# Side-chain replacements in a minibinder against a Paenibacillus ABC transporter ATP-binding protein

The starting design is a 90-residue minibinder that pairs its strands with those of an ABC transporter ATP-binding protein from Paenibacillus. All structures and binding effects described here are computed rather than measured.

Target sequence, possibly a single domain: MDLFSRERLLASISELVRRPDAPTLIYVTHHTEEIVPELGHALLLRRGQAFRSGPVSEVLTSNSLSEFFEAPVAVERHDGRVYVRAI

Starting binder: MSESKKPLLLPKDIKKIRIRFLNGSREPIEFEFDGDPPDPNKIVLILDESIEEIELELTAIDRNGNEITYDVKIFIDDDGNLIILVRRKR

Structure prediction before any mutation:
Amino acid sequence: MDLFSRERLLASISELVRRPDAPTLIYVTHHTEEIVPELGHALLLRRGQAFRSGPVSEVLTSNSLSEFFEAPVAVERHDGRVYVRAI
Amino acid sequence: MSESKKPLLLPKDIKKIRIRFLNGSREPIEFEFDGDPPDPNKIVLILDESIEEIELELTAIDRNGNEITYDVKIFIDDDGNLIILVRRKR
């Protein structure tokens, strides 16, 4: 999926989940930059098993994701999106 | 079994999601939703790079206690696409 198709999908998801009649939604990804701010809960799956779950604010931290990736990473947020950089 | 492209959409007004892994952990993961913003009933599942085929049972429980259970399979195909196969058990 190219960059523009990805951004169109994410914008559609953001618009969908903001509706008063929004469905319950589970978004599955292996790219953290696809996490939009309307996703309030996270489940980390490592090697097919639950690794950590909870509110995004507790799960998507530099320490938590460094443990998950088994490598030091920094978590950065821009415009409600989550970016992860190896350090 | 139907294919979902990344978002799995469930009925609105779900108060609880229970996830049980068929090839992993024995204890289920549960998410409860209180219903009022800003506590959205929206979940992201984040997979690591060494993705194996994931099989899970997902139970959605509405505010009346009605349950809908799905078999869910998640994998990456030969072209690198993330595939979600969903079958309602009931």

Target residues are labelled as such, and all others belong to the binder. The binder's central strand, K42–L47, runs between target segments L25–T29 and H41–L45, forming backbone hydrogen bonds to each in alternation. A second strand, P7–P11, pairs with target T24–I26. F21, I29, F31 and F33 cover the region around target H41, L43 and A50, while I74, L82 and I84 gather at target V28. This design is the first lead.

1. The interaction made by the F33→I, V44→F, D48→L design loses predicted strength against the current lead. V44 originally rests against target Y27, I35, L39 and A42, bonding to target H41 and L43. F44 instead bonds to target L25 and Y27, formerly the partners of I43, and L48 takes over L47's bond to target T29. This suggests that the central strand slips by one residue. I33 also loses the phenylalanine's contact with target H41.

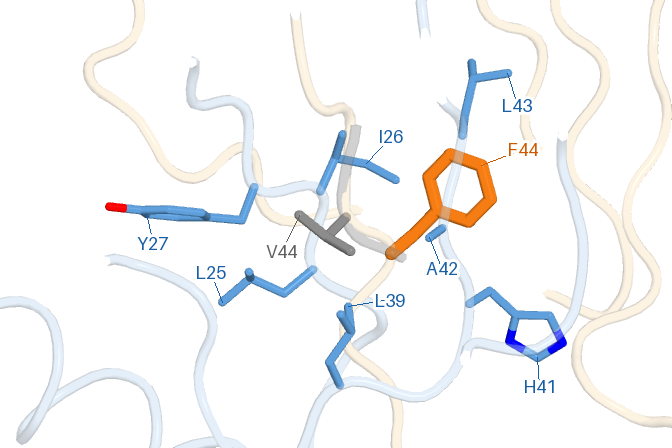
V44→F near target L25, Y27 and H41, with the old side chain gray, the new one orange and target residues blue. In every panel, a dashed line is a polar contact in that particular model; the text goes by what most predictions agree on, which may be fewer bonds.

2. L9→R with F21→E leaves a weaker predicted binder than the current lead. R9 retains target L25 but loses target L16. E21 gives up target L45, lying against target Q49 and A50 and hydrogen-bonding to the latter's backbone. Both replacements put a charge where a nonpolar side chain met a leucine, probably at a cost the new bond cannot repay.

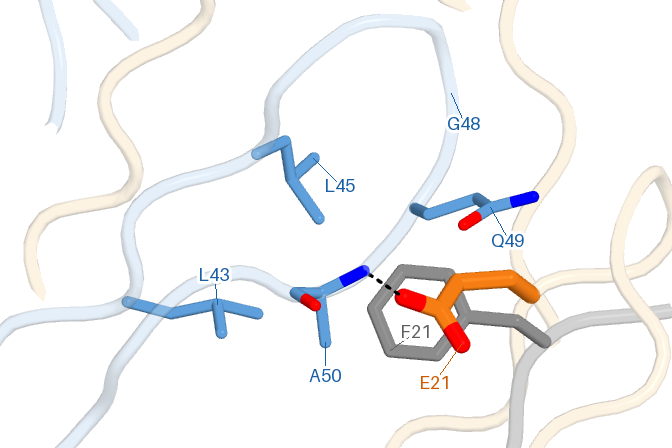
F21→E beside target L45, Q49 and A50.

3. D13→M, I43→F and V44→I: predicted binding deteriorates sharply versus the current lead. F43 leaves target I26 for a patch including target I13, V17 and V36. I44 inherits the backbone bonds to target L25 and Y27, and binder L45 takes those to target H41 and L43, again suggesting a slipped strand. Position 13, which only grazed target T24, now makes no lasting contact.

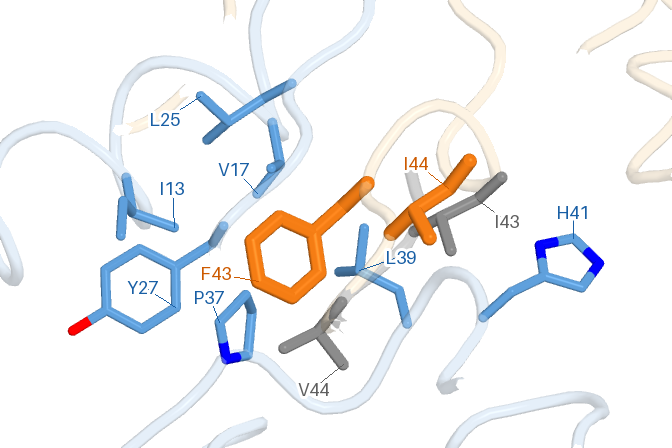
I43→F and V44→I among target I13, V17, L25 and Y27.

4. For I46→P with L82→R, the computed effect on binding is strongly unfavorable. I46 touches target I35, L44 and L60 and bonds to the backbone of target L43 and L45. Proline, which lacks an amide hydrogen and suits strand pairing poorly, keeps none of this. R82 hydrogen-bonds to target H30 but abandons the leucine's packing against target V28 and T29. Either loss could be responsible.

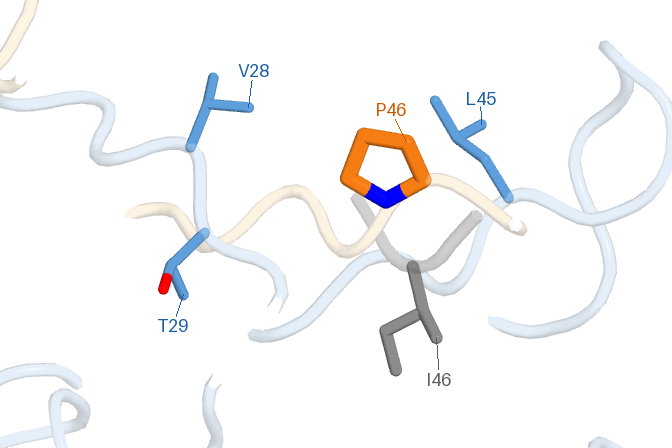
I46→P near target V28, T29 and L45, with the old binder overlaid on the new pose.

5. The design with P7→L and L10→T is predicted to lower affinity. L7 keeps target L25 and Y27 but loses target I13. T10 preserves the backbone bond to target T24, yet no longer packs against target T24 or I26, and neighboring P11 loses its hydrogen bond. The shorter, more polar threonine plausibly covers this surface less well.

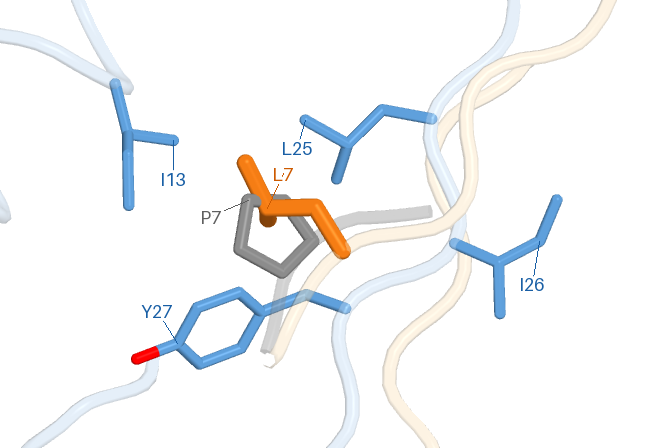
P7→L beside target I13, L25 and Y27.

6. The binder with L8→F, D39→Y and D48→L is predicted to underperform the current lead. F8 reproduces the leucine's contacts with target I26, and position 39 goes from brushing target H41 to having no stable partner. The larger change is at 48, which leaves target R46 and F68 and switches its backbone bond from target L45 to target T29. Design 1 shows the same switch, so a leucine here may compete for the place of L47.

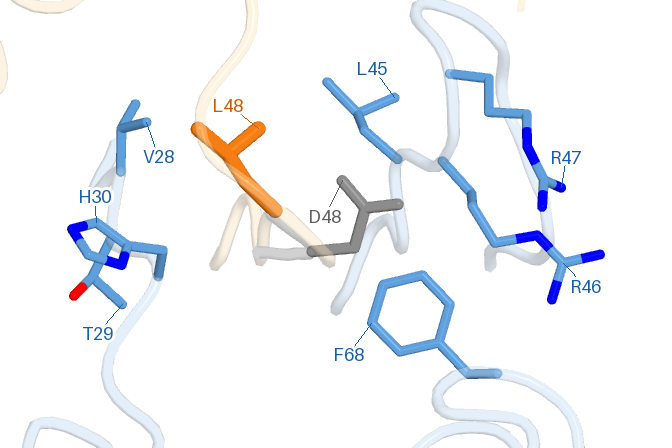
D48→L among target T29, L45, R46 and F68.

7. The interaction made by the L10→W, D39→N, L45→H design loses much of its predicted strength. No reliable bound arrangement emerges, so the new contacts are unknown. In the lead, position 39 is peripheral, L10 covers target T24 and I26, and binder L45 sits among target I26, V28, L43 and L45. A polar histidine may suit that cluster poorly, and tryptophan may be too bulky at 10.

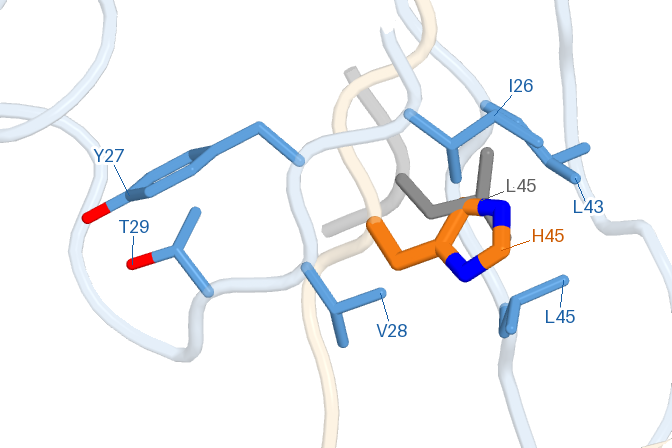
L45→H with target I26, V28, L43 and L45.

8. F21→Y with V44→I leaves a much weaker predicted binder. Y21 moves from target L45 and A50 toward target G48 and Q49, hydrogen-bonding to the glycine backbone. I44 keeps the valine's partners this time and adds target T29, but nearby I46 loses target I35 and L60. Even one extra carbon at 44 may crowd this pocket, although the tyrosine could equally carry the penalty.

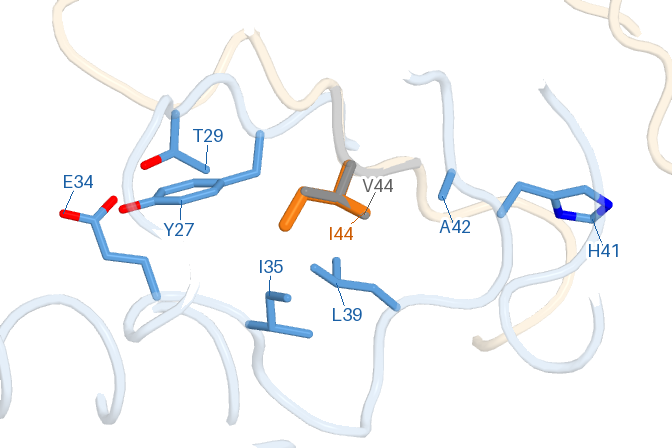
V44→I among target Y27, T29, I35 and A42.

9. L58→Q and I74→V: modelled binding deteriorates greatly versus the current lead. The binder cannot be placed with confidence, leaving no new contacts to interpret. L58 ordinarily meets target I26, and I74 meets target V28. Making one polar and shortening the other may loosen the hydrophobic layer over this target strand, or the binder's own core.

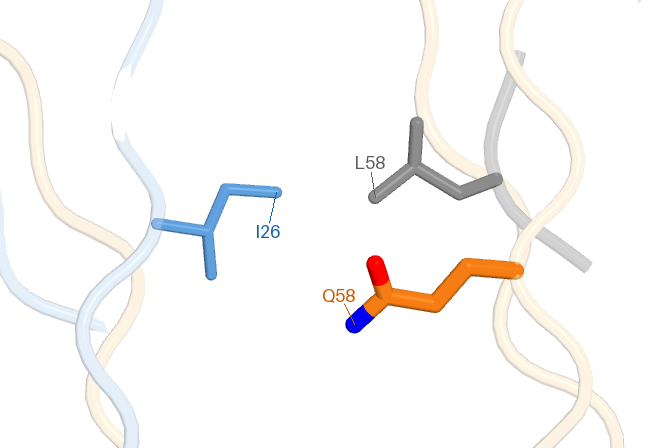
L58→Q beside target I26.

10. For P7→V, G24→L and L82→M, the computed effect on binding is favorable, and this design becomes the current lead. V7 retains target I13, L25 and Y27, and M82 retains target V28, T29 and H30. Where G24 only skimmed target Q49, L24 rests against it and forms a backbone bond to target G48, which S25 now also touches. The closer loop, a strand-friendly valine and a flexible methionine could each contribute, despite lost packing at target A50.

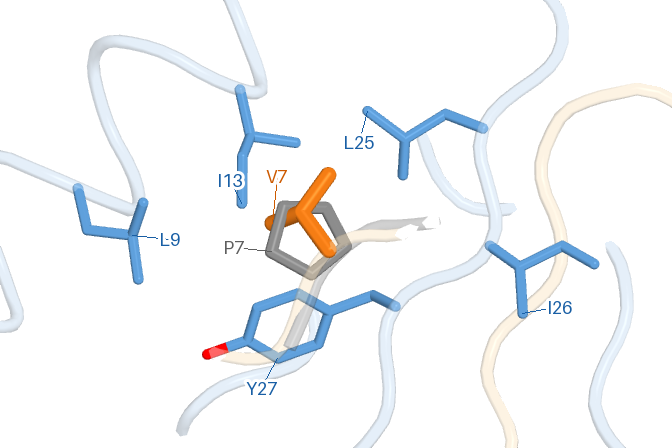
P7→V beside target I13, L25 and Y27.

11. The design with I46→S, L47→F and I51→T is predicted to lower affinity markedly. S46 maintains strand pairing and adds a hydrogen bond to the target T29 backbone, but forfeits packing with target I35 and L44. T51 loses the isoleucine's hold on target L45 and R46. Because F47 keeps all the leucine's partners, the two small polar residues are the likelier causes.

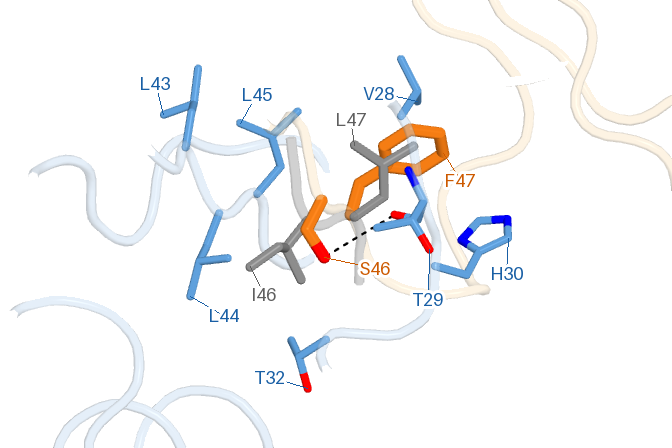
I46→S and L47→F near target V28, T29, H30 and L44.

12. The binder with D39→H and L47→Y roughly matches the current lead in predicted binding and is not carried forward. Neither residue at 39 engages the target consistently. Y47 lies against target V28, H30 and L45 and bonds to target T29, just as leucine does. This site appears to have room for an aromatic ring, with no evident benefit.

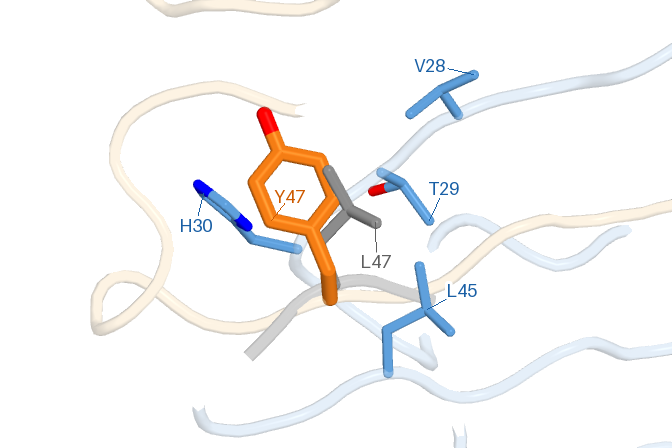
L47→Y among target V28, H30 and L45.

13. The interaction made by the F33→L, V44→F, I51→F design loses considerable predicted strength against the current lead. As in design 1, F44 leaves the valine's pocket and bonds to target L25 and Y27, suggesting that the ring cannot fit in the original register. L33 loses target H41 and L43, and F51 loses target H30, L45 and R46. Neither finds a steady new partner.

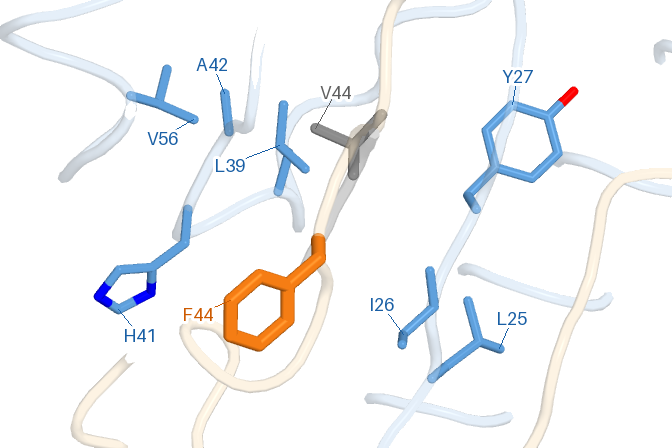
V44→F near target L25, Y27, H41 and A42.

14. P38→W with L45→Y leaves a far weaker predicted binder, in a shifted pose. W38 reaches target P20 and D21, whereas proline had no regular contact. Y45 leaves target I26 and V28 for target Y27, I35, A42 and V56, taking the backbone bonds formerly made by V44. The tyrosine may be too large or polar for the leucine's site, pushing the strand out of register.

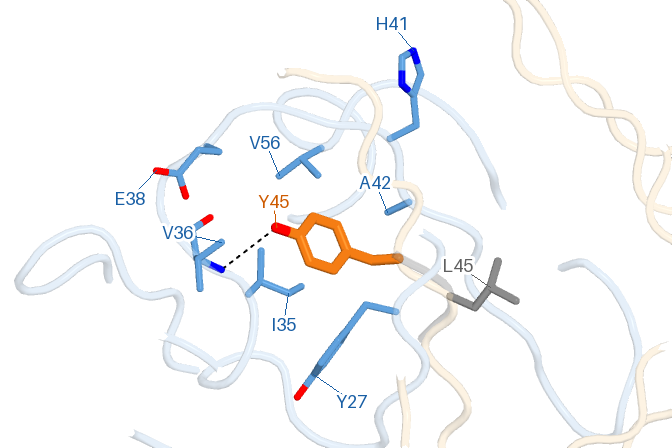
L45→Y among target Y27, I35, A42 and V56.

15. V7→P and M82→L: predicted binding deteriorates steeply versus the current lead. Both starting residues return while L24 stays, so at least one of V7 and M82 matters in this background. L82 keeps target V28 but loses target T29 and H30. P7 touches the same residues as valine, but adjacent K6 loses its backbone bond to target V28, possibly because proline constrains the start of the strand.

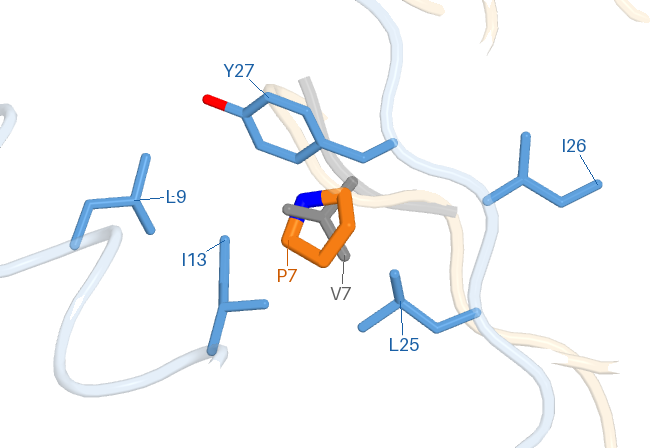
V7→P beside target I13, L25 and Y27.

16. For K6→A with K42→R, the computed effect on binding is strongly unfavorable. A6 keeps the backbone bond to target V28 but loses the lysine's salt bridge to target E34 and its packing against target Y27. R42 preserves the earlier contacts and adds a hydrogen bond to the target P23 backbone, while V44 loses target Y27 and I35. Removing K6 is a plausible cause, though the larger arginine may also disturb its neighbors.

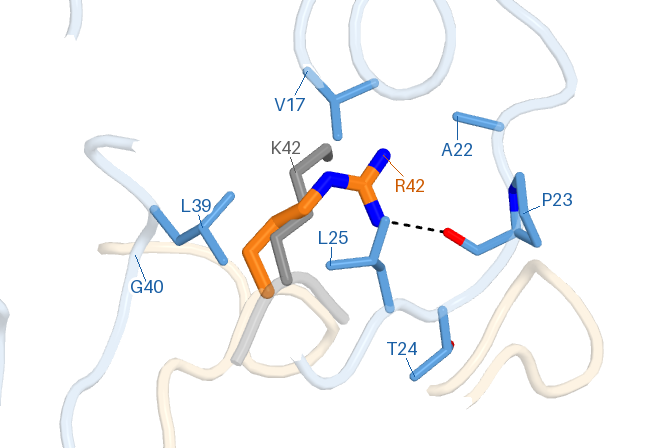
K42→R near target V17, P23, L39 and G40.

17. The design with V7→R and I46→L is predicted to enhance affinity and becomes the current lead. R7 keeps target I13, L25 and Y27 and also reaches target L9, probably using the long nonpolar part of its side chain. L46 preserves strand pairing and contact with target L44, exchanging target I35 for target T29, H30, H31, T32 and F68. Leucine branches farther from the backbone, which may help it fill this space. The two contributions cannot be separated.

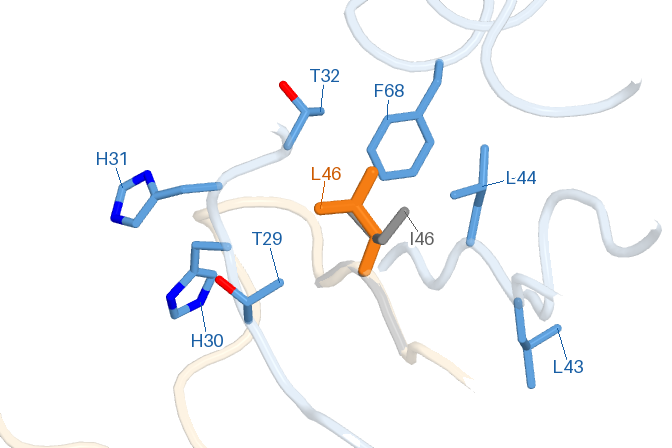
I46→L among target T29, H31, T32, L44 and F68.

18. The binder with L45→M and D48→E approximately matches the current lead in predicted binding, and the lead is retained. M45 reproduces the leucine's packing with target I26, V28 and L43 and its backbone bonds, as befits a flexible nonpolar residue of similar size. E48 keeps the bond to target L45 and gains a salt bridge to target R46 but loses target F68, changes that may cancel.

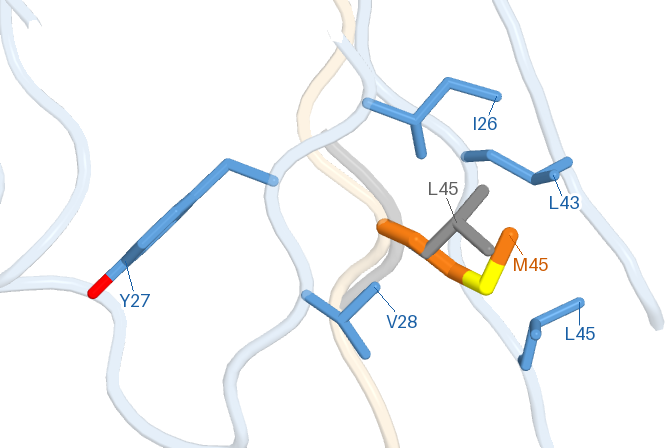
L45→M among target I26, V28 and L43.

The best design overall is design 17, which carries P7→R, G24→L, I46→L and L82→M relative to the start. It is predicted to bind far better than the starting design, and its interface is modelled with confidence.

Final binder: MSESKKRLLLPKDIKKIRIRFLNLSREPIEFEFDGDPPDPNKIVLLLDESIEEIELELTAIDRNGNEITYDVKIFIDDDGNMIILVRRKR

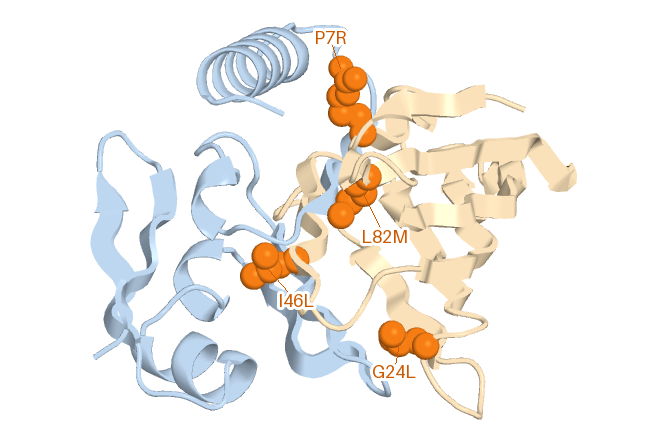
The final complex, with the target pale blue, the binder pale orange and side chains that differ from the start as orange spheres.

The predictions favor a binder whose strand 42–47 stays in register between the two target strands. Because every design combines replacements, the preferences at single positions are inferences. The center of that strand favors aliphatic side chains of closely matched size: isoleucine at 43, valine at 44, leucine or methionine at 45, and leucine at 46. Position 47 accepts leucine or tyrosine, and 48 suits an acidic residue beside target R46.

Around this strand, the predictions favor lysine at 6 near target E34, valine or arginine at 7 against target I13, and nonpolar packing at 9, 10, 21, 33, 51, 58 and 74. They also favor leucine at 24, with its loop bonded to target G48, together with methionine at 82. They disfavor aromatic rings at 43–45, added bulk at 44, proline or serine at 46, leucine at 48, and polar replacements that trade hydrophobic packing for a hydrogen bond.